The target was an NlpC/P60 domain-containing protein from a Planctomycetales bacterium.

Target sequence: MDCVKETIETRYCRLNGPPGFGDLVLFCEPHGEVFHSAIYIADNVVFTKNGSTMLRPWMFMRLPEMADFYPRTRPIEVRFYRRY

Starting minibinder sequence: MKSKLSKLLEEFMEVQKNPDSDSPKGLKKQLKLLKKIFKALKKSANKKNYKLMRIILKALYDQLKEEFPFDGPELEEEFEELGEFIEELEEDD

Structure prediction before any mutation:
């Protein structure tokens, strides 16, 4: 976990504009802890391991649907990163 | 207005949610859609993205192949065609 965060900070640039194919999508708590990641495909669709662990660990999913998996009382920030 | 890629992605995600998605018909539809999706992505991408496209497509390919472990002739062509396309996504030298 910490090695992943250091890799992102050293090898990736945070985006302020729209993501494109291959960009890293991170779901973060307000204090910065990453609890989920995905790869941006297109049209607000990402490639993620957030599918069923029993049959389908890999799937395409829309970003708004992923956000809806989490309680509305827990603040969630979506951040985009692009590799240098 | 929706692009062709957007319509293909929507259709694929709808098939993934279908209760019959692990049937031969459901697997066949997913295989065909994945090929179309990644052909469209390849057209708009630069070559540096081919490796990542291959990694993503291979993960989905292997997942679908495990869902249909028996030798079924009705899916053999689709798996072969998608496998050939995956190989095309490798970078040149």

Every structure and binding effect described here was computed, and none was measured.

The first variant changed the binder from E to F at position 10, M to Y at 13, L to R at 60 and E to I at 67. It was predicted to impair binding severely, so the starting design remained the parent sequence. No reliable complex emerged. Both glutamates had formed salt bridges, and L60 had rested on target F47, W58 and F60, where burying a charge was probably costly.

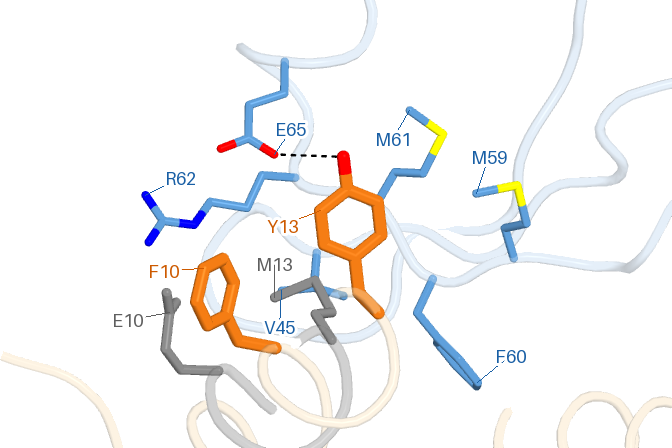
M to Y at position 13 and E to F at 10 near target V45, F60 and R62, with old side chains gray, new ones orange and target residues blue. Only one of the repeated predictions is pictured each time, with dashes for its possible hydrogen bonds; the description keeps to bonds found in a majority of the models.

Next came S to H at position 6, F to W at 12 and 38, and Q to R at 30, together predicted to impair binding. Both tryptophans still met target F60, but position 6 lost its hydrogen bond to target D43. Contacts with target I39, R56 and W58 also slipped, perhaps because the larger rings shifted the helices.

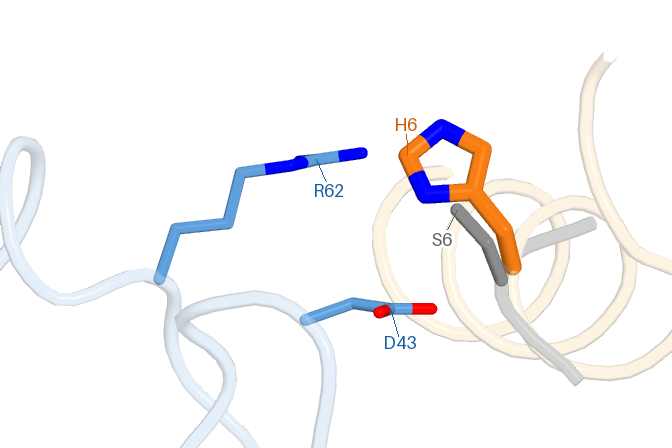
S to H at position 6, with target D43 and R62.

Pairing E to A at position 10 with I to Y at 56 was predicted to impair binding greatly. Alanine gave up the salt bridge to target R62. Tyrosine reached target I39 and I41 but left F60, and binder Q16 lost both hydrogen bonds, suggesting that the ring fitted poorly.

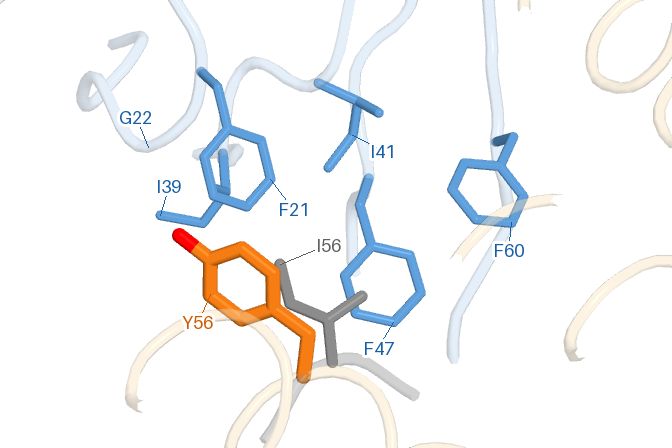
I to Y at position 56, among target F21, I39, I41, F47 and F60.

With Q to L at position 16 and Q to W at 30, predicted binding was sharply impaired, and the binder could not be placed reliably. Binder Q30 had only grazed the target, whereas Q16 had hydrogen-bonded to the backbone of target F60, which a leucine side chain cannot do.

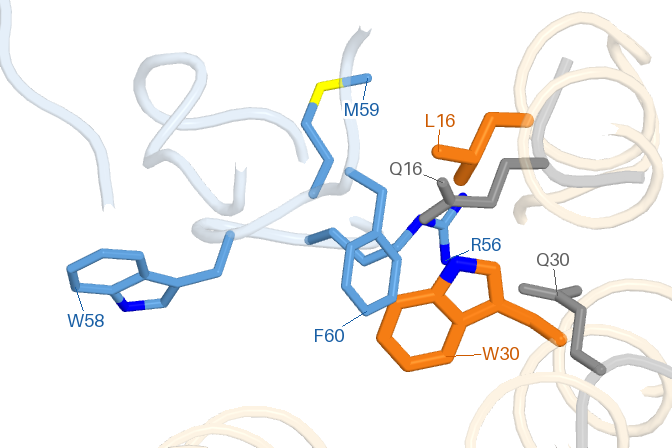
Q to L at position 16 and Q to W at 30, near target R56, M59 and F60.

Another variant combined L to R at position 9, F to W at 12, S to A at 21 and L to F at 34. It was predicted to impair binding heavily, leaving no trustworthy arrangement. Binder L9 had nestled against target A42, V45 and F60, a nonpolar patch probably ill suited to arginine. Binder S21, which had hydrogen-bonded to target R56, also lost its hydroxyl.

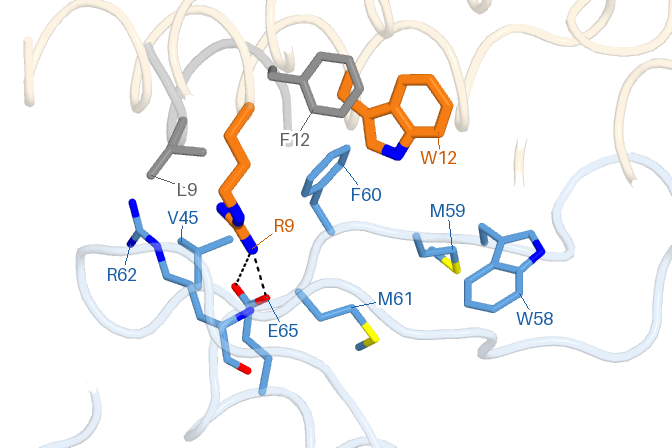
L to R at position 9 and F to W at 12, near target V45, W58 and F60.

Changing M to W at position 53 and I to L at 56 was predicted to impair binding greatly. Tryptophan stayed on target F21, but leucine traded target F21 and F60 for I39, and the first helix lost touch with target A42. Shape may have mattered here as well as hydrophobicity, though neither change was tried alone.

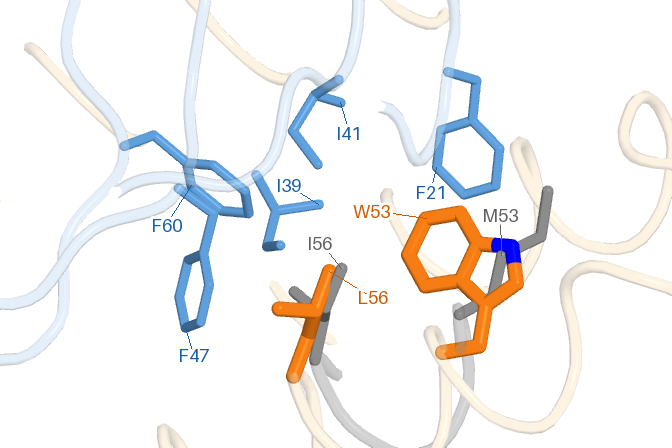
I to L at position 56 and M to W at 53, with target F21, I39, F47 and F60.

Q to M at position 30 with L to F at 60 left predicted binding about the same, and neither was kept. The new ring retained leucine's three aromatic partners and added target M59, while contacts with target A42 and R56 fell away elsewhere. That patch apparently had room for a somewhat larger nonpolar group.

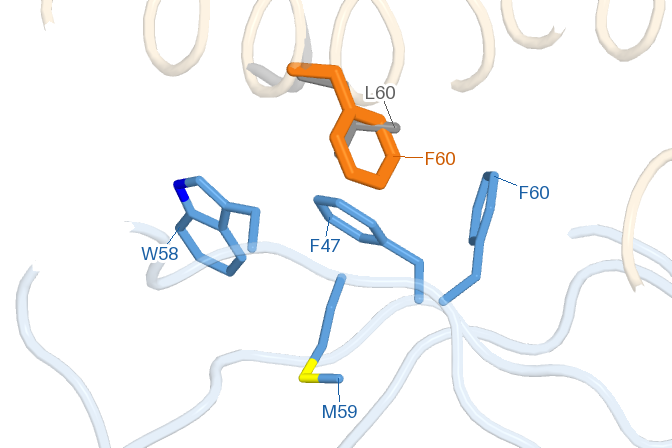
L to F at binder position 60, against target F47, W58, M59 and F60.

For S to A at position 6 and Q to L at 30, the prediction was essentially unchanged binding. Alanine lay against target D43 without serine's hydrogen bond, so that bond seemed dispensable. Position 30 still only brushed target R56.

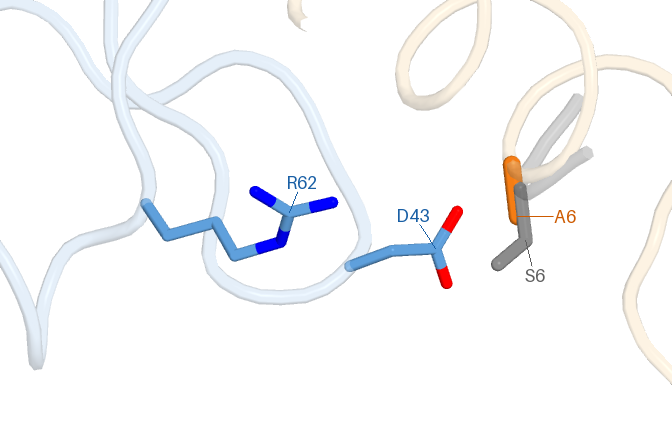
S to A at position 6, with target D43 and R62.

Then came E to K at position 10 and N to D at 49, with little predicted effect on binding, so the parent sequence stayed. Aspartate still met target F21, while lysine gave up the salt bridge to target R62. Tolerating that loss suggested that tyrosine at binder position 56 had been the main problem in the earlier pairing with alanine at 10.

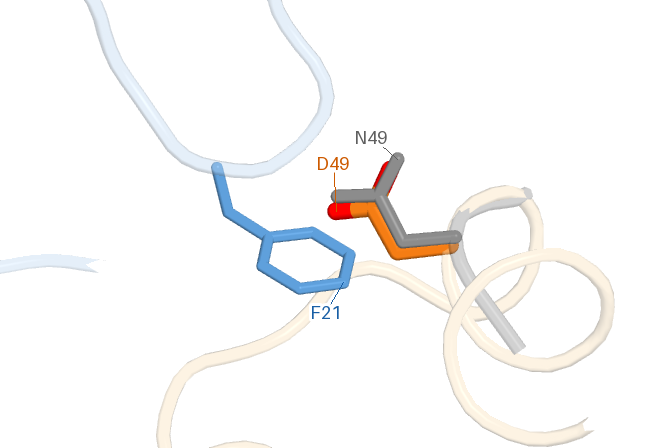
N to D at position 49, beside target F21.

The variant with L to K at position 5 and Q to I at 63 was predicted to impair binding. Lysine kept the contact with target A42. Glutamine had lain against target R56 and W58, hydrogen-bonding to the latter's backbone, whereas isoleucine touched target P57 and M59. Losing that polar anchor was a plausible cause.

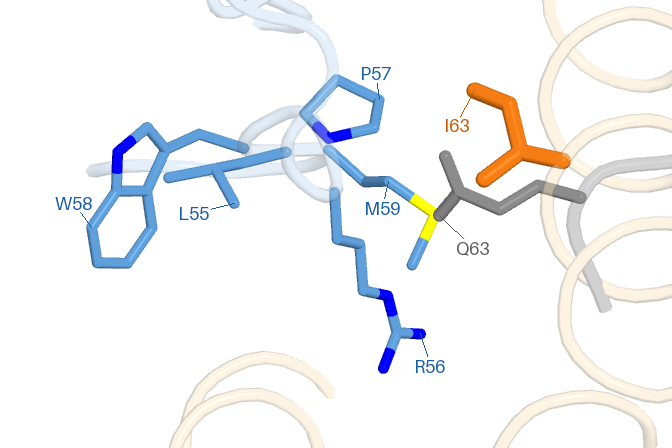
Q to I at position 63, near target R56, P57, W58 and M59.

A to T at position 59 and E to F at 67 were together predicted to improve binding, and both entered the parent sequence. Threonine kept target W58 and added F47. Phenylalanine surrendered a salt bridge to target R56 but lay against both that residue and L55. Broader nonpolar contact may have outweighed the lost charge pair, though the credit could not be divided.

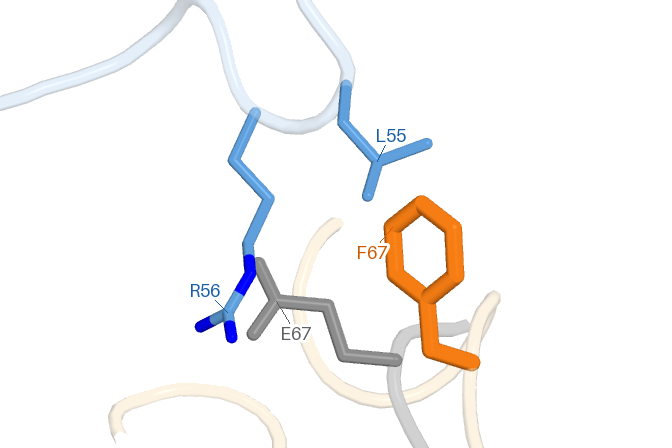
E to F at position 67, with target L55 and R56.

On this new parent sequence, E to D at position 10, F to A at 12, Q to N at 16 and L to M at 27 were predicted to impair binding severely. No dependable complex was found. Alanine removed a ring that had rested on target F60, and asparagine may have been too short to reach that residue's backbone.

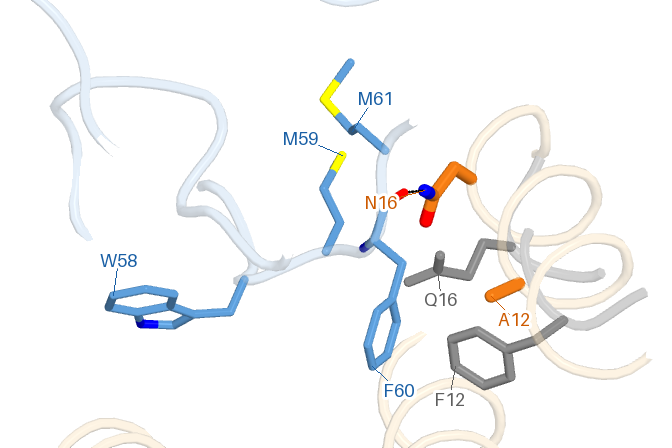
Q to N at position 16 and F to A at 12, near target M59 and F60.

Combining Q to M at position 30, N to D at 49, L to F at 64 and F to M at 67 made little difference to predicted binding, and none was retained. Position 30 lost a hydrogen bond that it made to target R56 in this parent sequence, and position 67 left target L55. The new ring at 64 settled on target R56, possibly compensating.

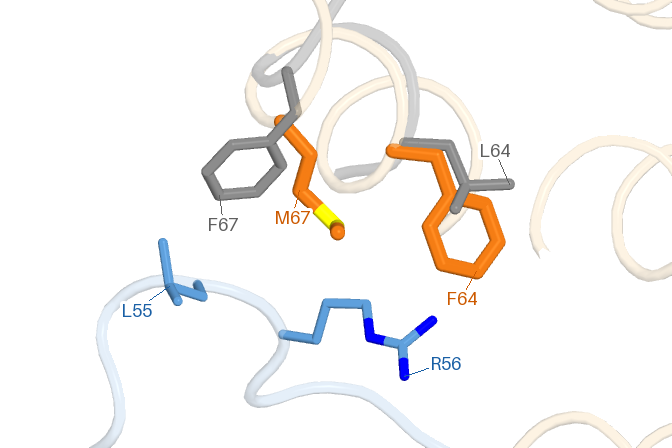
F to M at position 67 and L to F at 64, with target L55 and R56.

A further variant carried M to H at position 1, M to L at 13, L to V at 27 and L to Q at 64. Predicted binding was greatly impaired, with no reliable placement. Of the four original residues, only M13 had made substantial contact, spanning target V45, F60, M61 and R62. Branched leucine may not have matched its flexible reach.

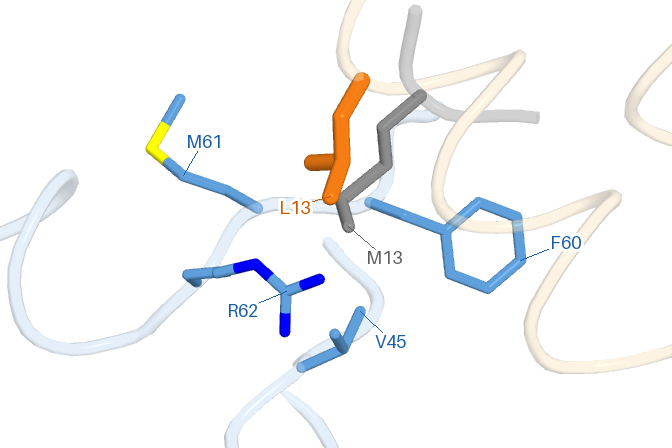
M to L at position 13, among target V45, F60, M61 and R62.

L to F at position 9 alongside I to A at 56 was predicted to impair binding drastically. The model gave no convincing complex. Both original residues had touched target F60 and nearby hydrophobic side chains, so phenylalanine might have crowded one spot while alanine hollowed out another.

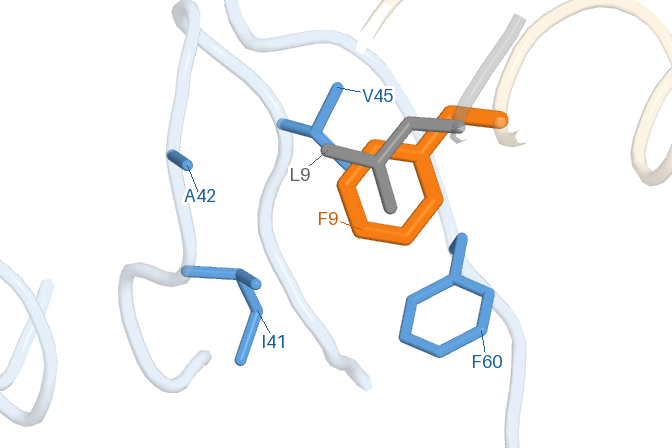
L to F at position 9, near target I41, A42, V45 and F60.

Taken together, N to F at position 49, L to M at 52, M to V at 53 and L to W at 60 were predicted to impair binding severely. Without a credible structure, the cause stayed uncertain. Three changes altered the cluster around target F21, and tryptophan may have overfilled the space that had accepted phenylalanine.

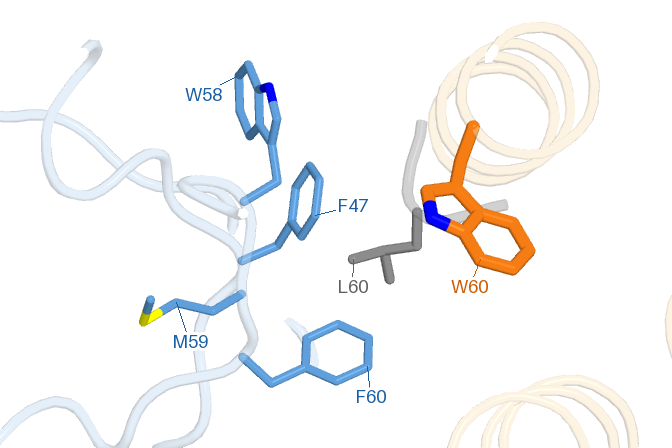
L to W at binder position 60, laid onto the parent sequence's pose, with target F47, W58, M59 and F60.

The variant with L to R at position 5, S to E at 6, K to Q at 36 and F to Y at 67 was predicted to improve binding, and all four were kept. Arginine stayed on target A42 and added a salt bridge to D43. Tyrosine no longer lay against target R56, but held L55 and hydrogen-bonded to its backbone. These polar gains plausibly outweighed placing binder E6 near the like charge of target D43. Position 36 made no lasting contact.

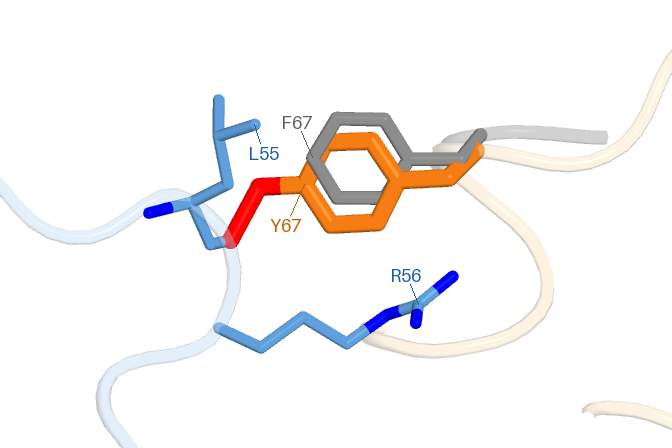
F to Y at position 67, with target L55 and R56.

That variant was the best overall, with a confidently modelled interface and better predicted binding than the start. Its new residues were R5, E6, Q36, T59 and Y67.

Final sequence: MKSKREKLLEEFMEVQKNPDSDSPKGLKKQLKLLKQIFKALKKSANKKNYKLMRIILKTLYDQLKEYFPFDGPELEEEFEELGEFIEELEEDD

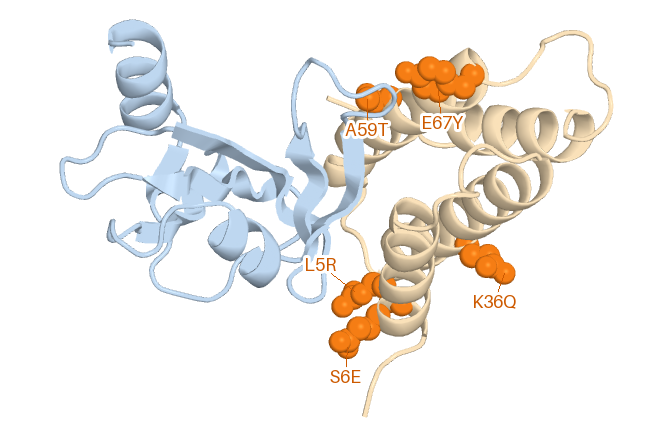
The whole final complex, with the target pale blue, the binder pale orange and side chains that differ from the start as orange spheres.

So what did this target want? The predictions favored closely fitted nonpolar side chains over its aromatic surface: binder L9, F12, M13 and F38 around target F60, binder L52, M53 and I56 around target F21, and binder L60, with the small T59, on target F47 and W58. They also favored glutamines at binder positions 16 and 63, hydrogen-bonded to the target's backbone.

The gains came in combinations that preserved this core, and included an aromatic residue at binder position 67 beside target L55 and arginine at 5 beside target D43. Binder positions 6, 10, 30 and 49 tolerated some variation. Although changes were never tried singly, the predictions argued against charge in the hydrophobic core, reshaping positions 9, 13 or 56, and replacing either anchoring glutamine.